# Nanobody substitutions at the interface with UPF0434 protein DEB38_07790

The target was the bacterial UPF0434 protein DEB38_07790.

Target sequence: MSLDPQLLEILVCPEDKGVLVYVESEGVLLNDRLLRTYPVRDNIPVMLIDEASQISKDEVQRLLAIAAG

Starting nanobody, numbered sequentially along the chain: QVQLVESGGGLVQAGGSLRLSCAASGFTSDVILMGWYRQAPGKQRELVAAINEVGRTAYGDSVKGRFTISRGNAKNTVYLQMNSLSVEDTAVYYCARYDLKRGRAYSLDDYFYWGQGTQVTVSS

Predicted complex (target, then binder):
């Protein structure tokens, strides 16, 4: 069973409790404050700090542009 | 040992209201979401409402504007206020909880817990 899309929109970061940006085409939930992504595998968000990727500011901007478009 | 207990279900006339409650106990992990799903005969289980640990909410399209999810004091109780009920709302309503788990987790079953369900029946 996958998580309903409406629920993906309200997930918060397990570390700072702030909002996450779901970038569906990239399969990630973005924290643009900590420069971090959490994977979404088969619509299952993996909300573990150990599974997160640290990314550059440029990658954050790229992902935000995708989410806006 | 972990437990979700629903209450408040029953029979109600169309146009009426009901309030469901769900209490969680025995959990040691942090909650990400709690909420309600429902399943009518012959249909798949569907999202009704959910609330996250900071109070943000989501609703299924068919209940938006009529149902309100809220959180009790503390962190382990949620309520579903159901107004303007119609026959199409007849279903078993399940409390659901999605937890933050440490370690590897590769399926939703590793995160999600379900209550036993409570029947809501709306008569015309």
């Amino acid at each position: 069973m996958s998580l309903d899309p409406q629920l993906l929109e309200i997930l918060v970061c397990p570390e700072d409790k702030g909002v996450l940006v779901y970038v569906e085409s990239e399969g990630v939930l973005l924290n643009d404050r900590l420069l971090r992504t959490y994977p979404v595998r088969d619509n299952i968000p993996v909300m573990l700090i150990d599974e997160a990727s640290q990314i550059s500011k440029d990658e954050v901007q790229r992902l935000l542009a995708i989410a806006a478009g | 040992q972990v437990q979700l207990v629903e209450s408040g279900g029953g029979l109600v006339q169309a146009g009426g209201s009901l309030r469901l409650s769900c209490a969680a106990s025995g959990f040691t992990s942090d909650v990400i979401l709690m909420g309600w799903y429902r399943q009518a005969p012959g249909k798949q289980r569907e999202l009704v409402a959910a609330i996250n640990e900071v109070g943000r909410t989501a609703y299924g399209d068919s209940v938006k504007g009529r149902f309100t999810i809220s959180r009790g004091n503390a962190k382990n109780t949620v309520y579903l206020q159901m107004n303007s009920l119609s026959v199409e709302d007849t279903a078993v309503y399940y409390c659901a909880r999605y937890d933050l788990k440490r370690g590897r987790a590769y399926s939703l079953d590793d995160y999600f817990y379900w209550g036993q369900g409570t029947q809501v029946t709306v008569s015309s």

All structures and changes in binding were predicted by computer, and none was measured in the lab.

## CDR2 and the target surface around Ile10

The first candidate, p.Ile32Thr/p.Ala50Tyr/p.Thr57Ser, underperformed in silico against the starting design, which remained the reference. Binder Ile32 had rested against target Met47, while Ala50 and Thr57 had grazed target Ile10. Tyrosine may have been too bulky at position 50, but the candidate could not be placed reliably on the target, so the cause stayed unclear.

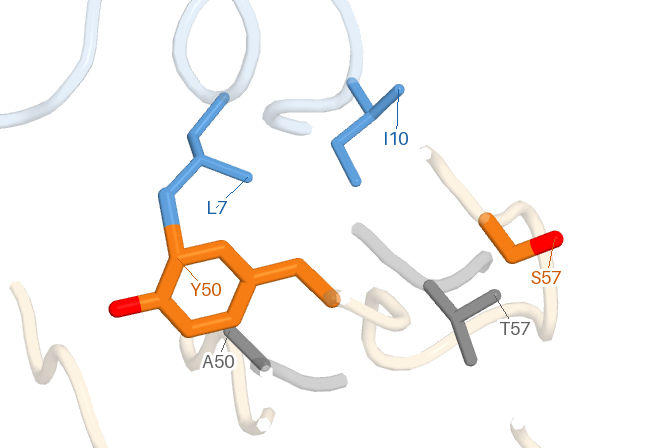
Substitutions p.Ala50Tyr/p.Thr57Ser near target Leu7 and Ile10, with old side chains gray, new ones orange and target residues blue. These views use one predicted model apiece and draw its polar contacts as dashes; the text follows the consensus of the predictions, so the two can differ.

With p.Ala50Val/p.Glu53Arg/p.Arg56Val, predicted binding was much weaker. In the reference, binder Glu53 formed a salt bridge with target Lys17, and binder Arg56 lay against target Ile10 and Val19. Reversing the charge near a lysine and shortening residue 56 could both have hurt, although no dependable complex emerged to show it.

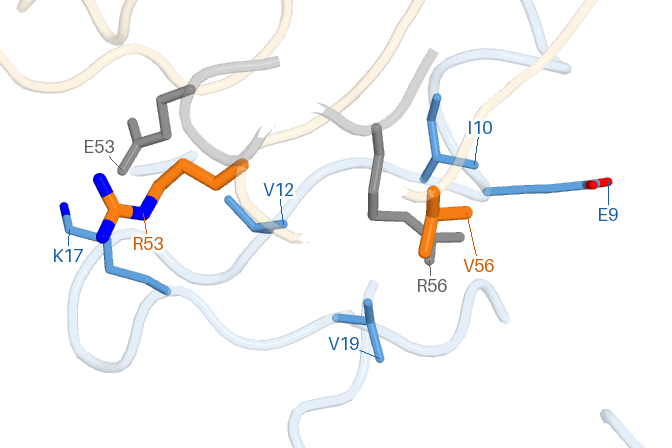
Substitutions p.Glu53Arg/p.Arg56Val with target Ile10, Lys17 and Val19.

## CDR3 and the target surface around Leu3 and Met47

Candidate p.Tyr98Trp/p.Gly103Ser/p.Tyr111Trp outperformed the starting design in silico and became the reference. Binder Trp98 gave up the tyrosine's hydrogen bond to the target Pro45 backbone and packed against target Leu3 and Leu7. Binder Trp111 kept the contact with target Ile44 and also reached Leu3. Where glycine had made no lasting contact, binder Ser103 formed a backbone hydrogen bond to target Arg41 and touched Glu51.

The nanobody also shifted. Its Leu100 gained a backbone-to-backbone hydrogen bond with target Met47, while its Leu108 left target Ser2 and Leu3. Larger aromatic rings plausibly suited this hydrophobic patch, but the gain belonged to the three substitutions together.

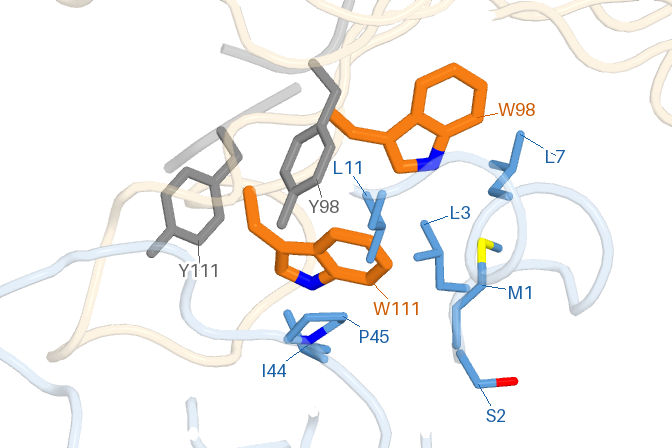
Substitutions p.Tyr98Trp/p.Tyr111Trp with target Leu3, Leu7, Ile44 and Pro45.

Predicted binding was essentially unchanged by p.Tyr106Ser/p.Trp111Tyr, and the reference was kept. Binder Tyr106 had only brushed target Asp42 and Ile44, so serine had little to lose. Binder Tyr111 lost target Leu3 but retained Ile44, suggesting that a smaller ring could suffice in this setting.

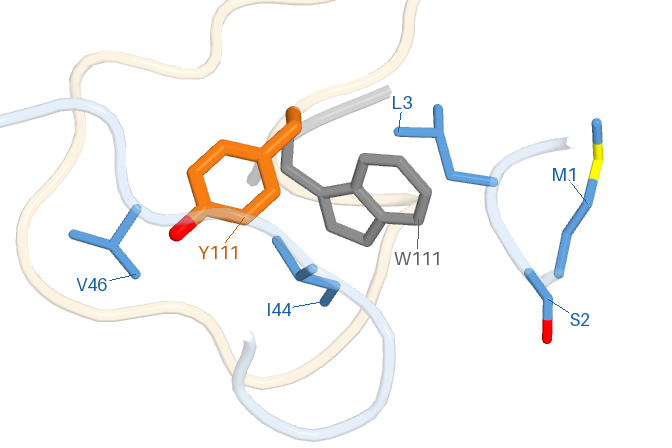
Substitution p.Trp111Tyr beside target Leu3 and Ile44.

The combination p.Glu53Tyr/p.Trp98Tyr/p.Lys101Arg weakened predicted binding. Binder Tyr98 regained its hydrogen bond to target Pro45 at the expense of packing on Leu3 and Leu7. Binder Tyr53 leaned on target Lys17, but Arg101 made less contact with target Leu48 than lysine had, and the backbone bond between binder Leu100 and target Met47 disappeared. The new contacts apparently did not repay these losses.

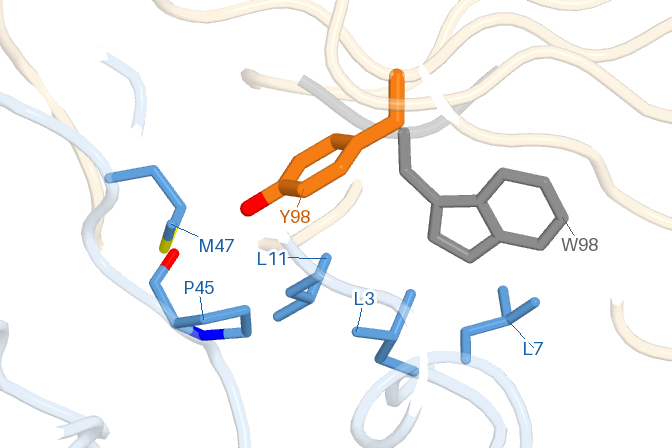
Substitution p.Trp98Tyr among target Leu3, Leu7 and Pro45.

Candidate p.Glu53Arg/p.Ser103Leu/p.Leu108Gly underperformed by a wide margin in silico. In the reference, binder Glu53 sat near target Lys17, Ser103 engaged target Arg41 and Glu51, and Leu108 touched target Met1. The candidate's position on the target was too uncertain to interpret. Arg53 had also featured in the earlier steep decline, which fitted repulsion from target Lys17, but it was never tested alone.

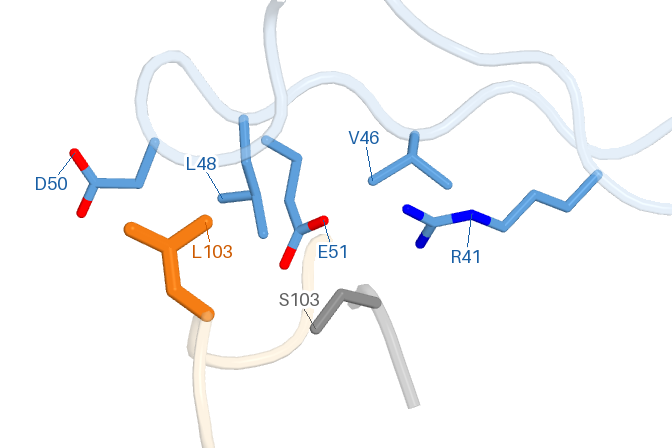
Substitution p.Ser103Leu, laid onto the reference pose, near target Arg41 and Glu51.

Predicted binding was weaker for p.Ala50Leu/p.Arg56Gly/p.Leu100Trp. Binder Leu50 packed against target Leu7 and Ile10, but Gly56 lost the arginine's hydrogen bond to the target Glu9 backbone and its packing on Ile10 and Val12. As the nanobody shifted, its Trp100 still touched target Met47, though without the backbone bond or the contact with target Leu11. Added bulk seemed a poor replacement for these interactions.

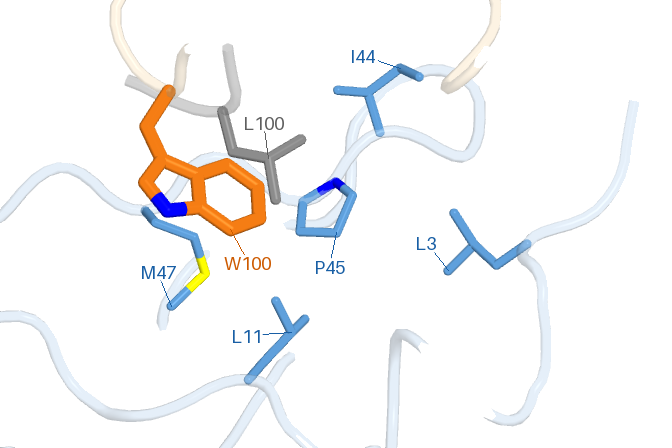
Substitution p.Leu100Trp with target Leu11, Pro45 and Met47.

## CDR1 and the CDR3 residues near target Met1 and Ile44

The pair p.Val31Tyr/p.Leu108Ser strengthened predicted binding and was carried into the reference. Neither valine nor tyrosine at binder position 31 made a consistent target contact at this stage, and Ser108 lost the leucine's packing on target Met1. The contacts did not explain the gain.

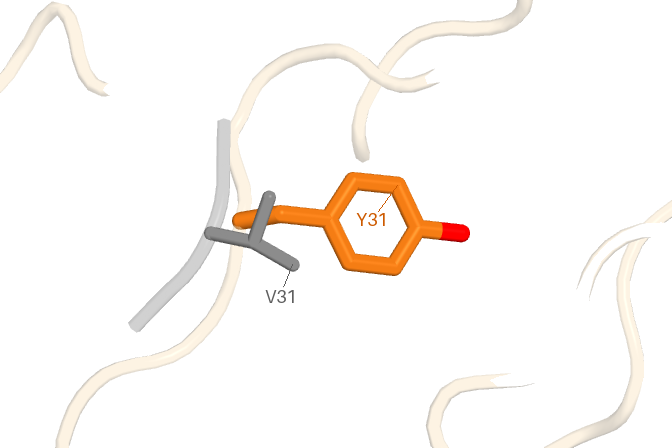
Substitution p.Val31Tyr, with no target residue close enough to be drawn.

Against this reference, p.Ser103Gly/p.Ser108Leu/p.Trp111Phe underperformed in silico. Binder Leu108 packed on target Ile44, and Phe111 exchanged target Met1 and Ser2 for Val46 and Leu48 while keeping Ile44. Binder Arg104 even gained a salt bridge with target Glu51. However, Gly103 lost the serine's contacts with target Arg41 and Glu51, which may have outweighed those additions.

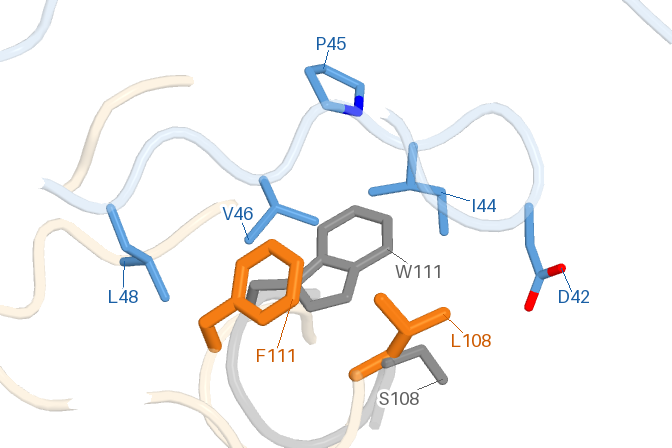
Substitutions p.Ser108Leu/p.Trp111Phe near target Ile44, Val46 and Leu48, with the old binder laid onto the new pose.

The reversion p.Trp98Tyr/p.Ser103Gly/p.Trp111Tyr gave weaker predicted binding. Binder Tyr98 touched target Leu3 and Pro45 but missed Leu7, Gly103 lost the bond to target Arg41, and Tyr111 held no stable contact. Binder Arg56 and Leu100 also lost their hydrogen bonds to the target backbone. This supported the value of Trp98, Ser103 and Trp111 as a set without separating their contributions.

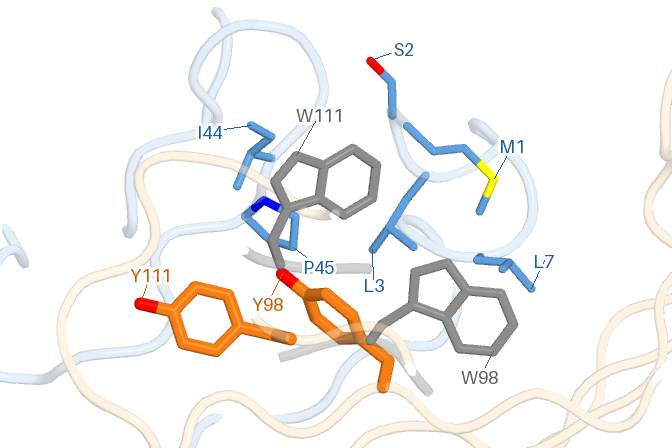
Substitutions p.Trp98Tyr/p.Trp111Tyr with target Met1, Leu3, Leu7 and Ile44.

## The edges near target Glu9 and Arg41

Candidate p.Arg56Glu/p.Ala58Gly underperformed the reference in silico. Binder Arg56 had hydrogen-bonded to the target Glu9 backbone and packed on Ile10 and Val19, whereas glutamate only skimmed the surface. Glutamate is shorter and cannot normally donate a hydrogen bond to a backbone carbonyl. Binder Gly58 also lacked the methyl group of alanine, so both substitutions probably left target Ile10 less well covered.

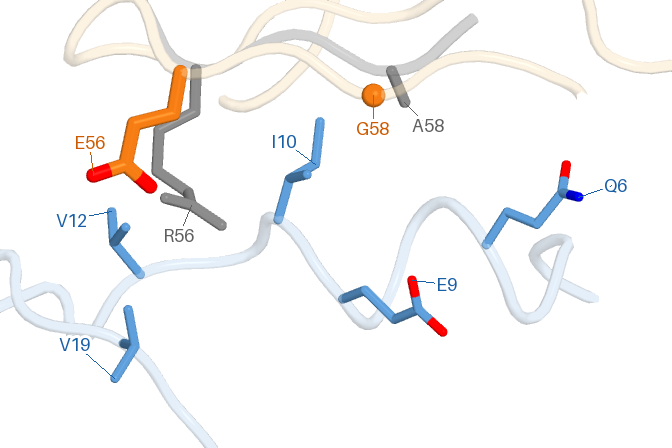
Substitutions p.Arg56Glu/p.Ala58Gly beside target Glu9, Ile10 and Val19.

With p.Glu53Asp/p.Ser103Tyr, predicted binding was weaker. Binder Asp53 preserved the salt bridge with target Lys17, making position 103 the likelier cause. There, tyrosine lay on target Ile44 and Val46 and no longer engaged Arg41 and Glu51, suggesting that a large ring did not fit the serine's polar site.

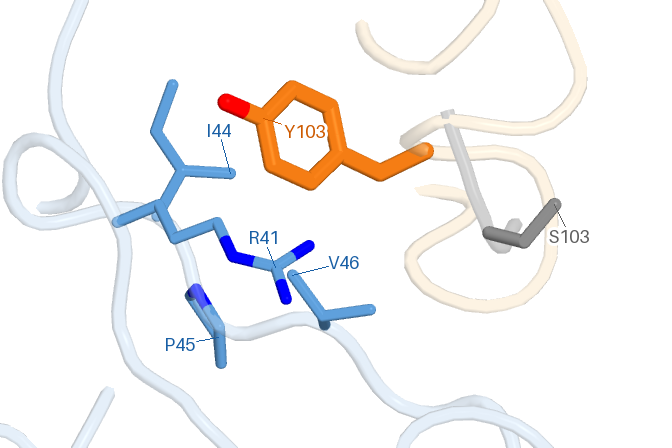
Substitution p.Ser103Tyr near target Arg41, Ile44 and Val46, with the old binder laid onto the new pose.

The set p.Tyr59Phe/p.Arg102Asn/p.Ser103Ile also underperformed in silico. Binder residue 59 stayed at the fringe of target Gln6, and Asn102 lost only glancing contacts with target Val46 and Leu48. The clearest change was at binder Ile103, which met target Val46 in place of Arg41 and Glu51. Once again, hydrophobic packing appeared not to compensate for the lost backbone bond.

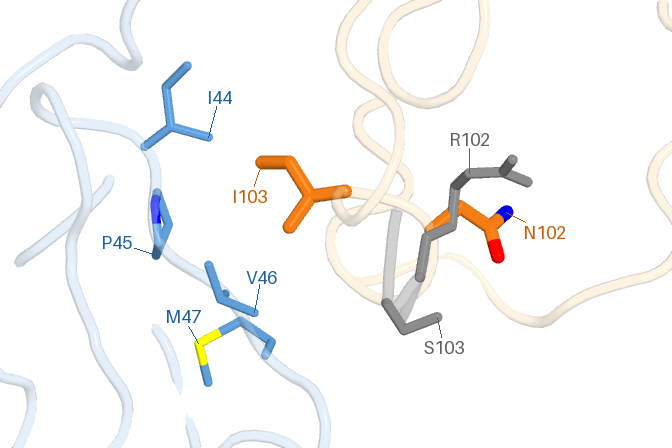
Substitutions p.Arg102Asn/p.Ser103Ile near target Ile44 and Val46, with the old binder laid onto the new pose.

Predicted binding weakened with p.Lys101Tyr/p.Ala105Gly/p.Trp111Tyr. Binder Tyr101 packed more closely on target Met47 and Leu48 than lysine had, and Gly105 just reached target Asp42. Binder Tyr111, however, lost target Met1 and Ser2, and the unchanged Ser103 lost its bond to target Arg41. That bond therefore seemed to depend on the surrounding loop as well.

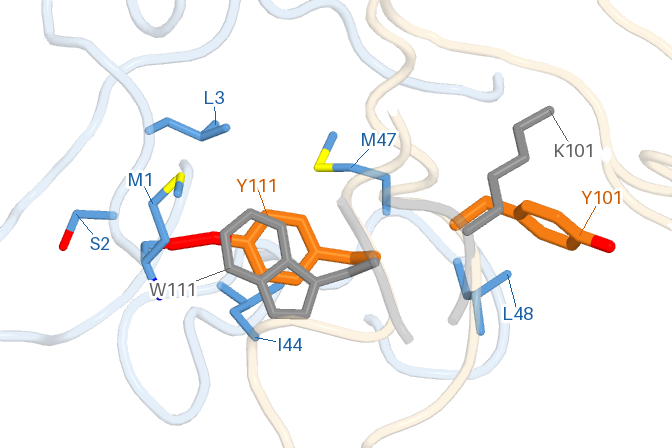
Substitutions p.Lys101Tyr/p.Trp111Tyr with target Met1, Ile44, Met47 and Leu48.

## The centre around target Leu11 and its flanks

Candidate p.Leu33Ile/p.Ser103Gly underperformed in silico. Binder Ile33 kept target Leu7 and Ile10 and added Leu11, but Gly103 let go of target Arg41 and Glu51. Binder Leu100 also lost its packing on target Leu11 and Met47, along with its backbone bond. Either a more flexible CDR3 or the altered branching at position 33 could have displaced it.

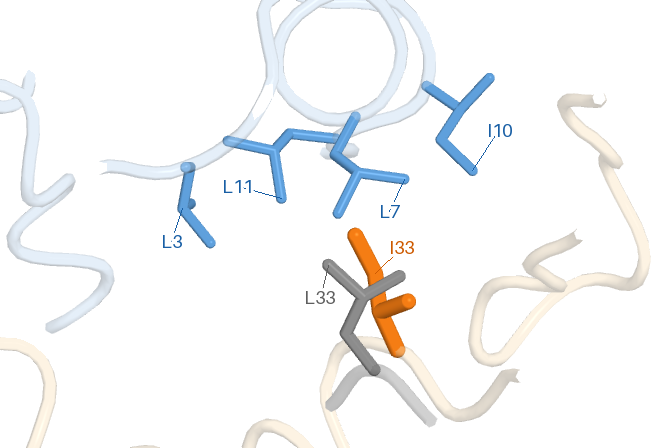
Substitution p.Leu33Ile facing target Leu7, Ile10 and Leu11.

Predicted binding was stronger with p.Asn52Met/p.Lys101Ala, which became the reference. Binder Asn52 had hydrogen-bonded to the target Ile10 backbone, whereas methionine spread across target Ile10, Leu11 and Val12. Binder Arg56 now bonded to that backbone and also touched target Val12. A flexible hydrophobic side chain thus seemed to add packing without leaving the backbone unpaired. Binder Ala101, like lysine, scarcely met target Met47 and Leu48, although its contribution could not be excluded.

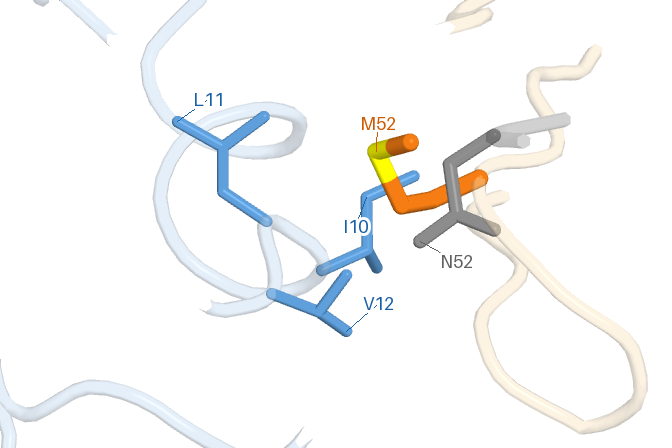
Substitution p.Asn52Met against target Ile10, Leu11 and Val12.

The combination p.Tyr59Asp/p.Arg102Tyr/p.Phe112Val underperformed the updated reference in silico. Binder Asp59 kept a backbone hydrogen bond to target Gln6, while Tyr102 lost faint contacts with target Val46 and Leu48. Binder Val112 hardly reached target Met1, against which phenylalanine had packed. Losing that ring was a plausible cost, despite some new packing elsewhere.

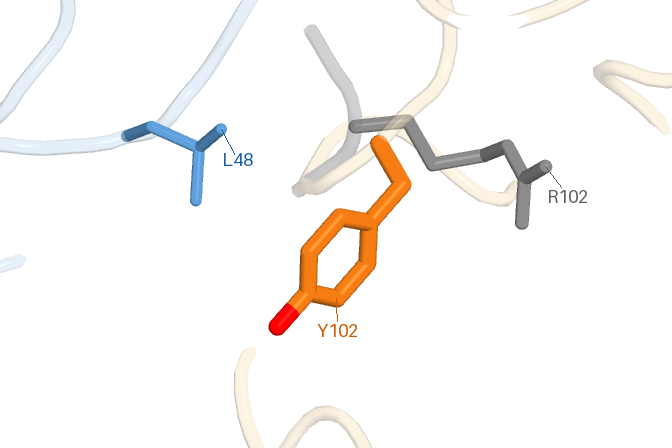
Substitution p.Arg102Tyr near target Leu48.

Candidate p.Arg102Lys/p.Ser103Asp performed on a par with the reference in silico and was not adopted. Binder Lys102 remained as peripheral to target Val46 and Leu48 as arginine had been. Binder Asp103 lost the bond to target Arg41 and brought a negative charge close to target Glu51. The contacts did not account for this tolerance, which suggested that the bond was not indispensable and that a small polar side chain might matter more.

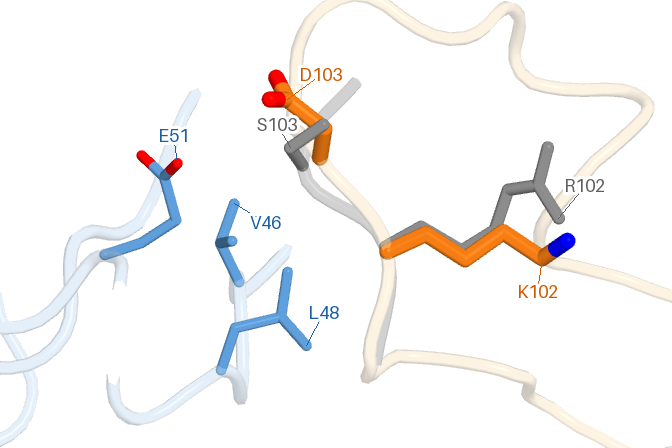
Substitutions p.Arg102Lys/p.Ser103Asp with target Val46, Leu48 and Glu51.

For p.Glu53Trp/p.Trp98Val, predicted binding was weaker. Binder Trp53 rested on target Lys17 where glutamate had touched Val12, and binder Val98 kept target Leu3 but lost Leu7. Binder Met52 also lost target Val12, and Tyr59 its bond to target Gln6. Valine was probably too small to span the target leucines, though position 53 may have contributed.

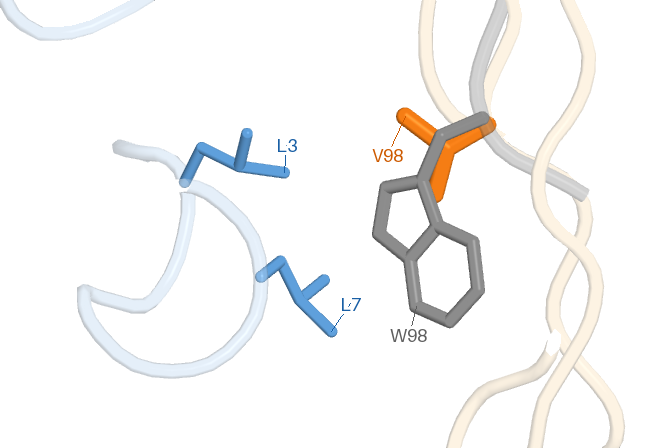
Substitution p.Trp98Val beside target Leu3 and Leu7.

## The interface as a whole

The best design carried p.Val31Tyr/p.Asn52Met/p.Tyr98Trp/p.Lys101Ala/p.Gly103Ser/p.Leu108Ser/p.Tyr111Trp. Its predicted binding was much stronger than that of the starting nanobody, and its interface was modelled with moderate confidence.

Final sequence: QVQLVESGGGLVQAGGSLRLSCAASGFTSDYILMGWYRQAPGKQRELVAAIMEVGRTAYGDSVKGRFTISRGNAKNTVYLQMNSLSVEDTAVYYCARWDLARSRAYSSDDWFYWGQGTQVTVSS

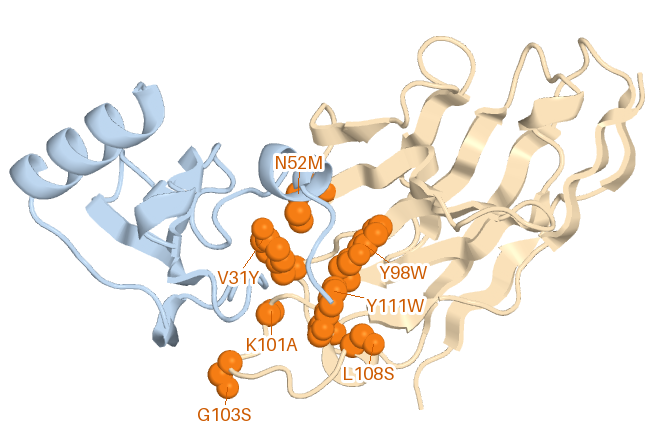
The final complex, with the target pale blue, the binder pale orange and the side chains that differ from the start as orange spheres.

The predictions favored broad hydrophobic coverage of the target's N-terminal region. Binder Trp98 spanned target Leu3 and Leu7, Leu33 covered target Leu7 and Ile10, and Met52 lay along target Ile10 to Val12. Aromatic residues at binder positions 111 and 112 together covered target Met1, Leu3 and Ile44, with tyrosine tolerated at 111 in one setting. In the final model, binder Tyr31 also bonded to the target Val12 backbone and packed on Val12, Pro14 and Met47, contacts absent when it was introduced.

Around this patch, the predictions favored hydrogen bonds involving the backbone. These came from a long donor, binder Arg56, reaching target Glu9 and Ile10, from binder Leu100 pairing with target Met47, and from binder Tyr59 and the small, polar Ser103 meeting target Gln6 and Arg41, respectively.

They disfavored binders with arginine at 53, shorter residues at 56, smaller ones at 98, and glycine or bulky hydrophobic residues at 103. Because every candidate combined substitutions, these preferences remained inferences from recurring patterns.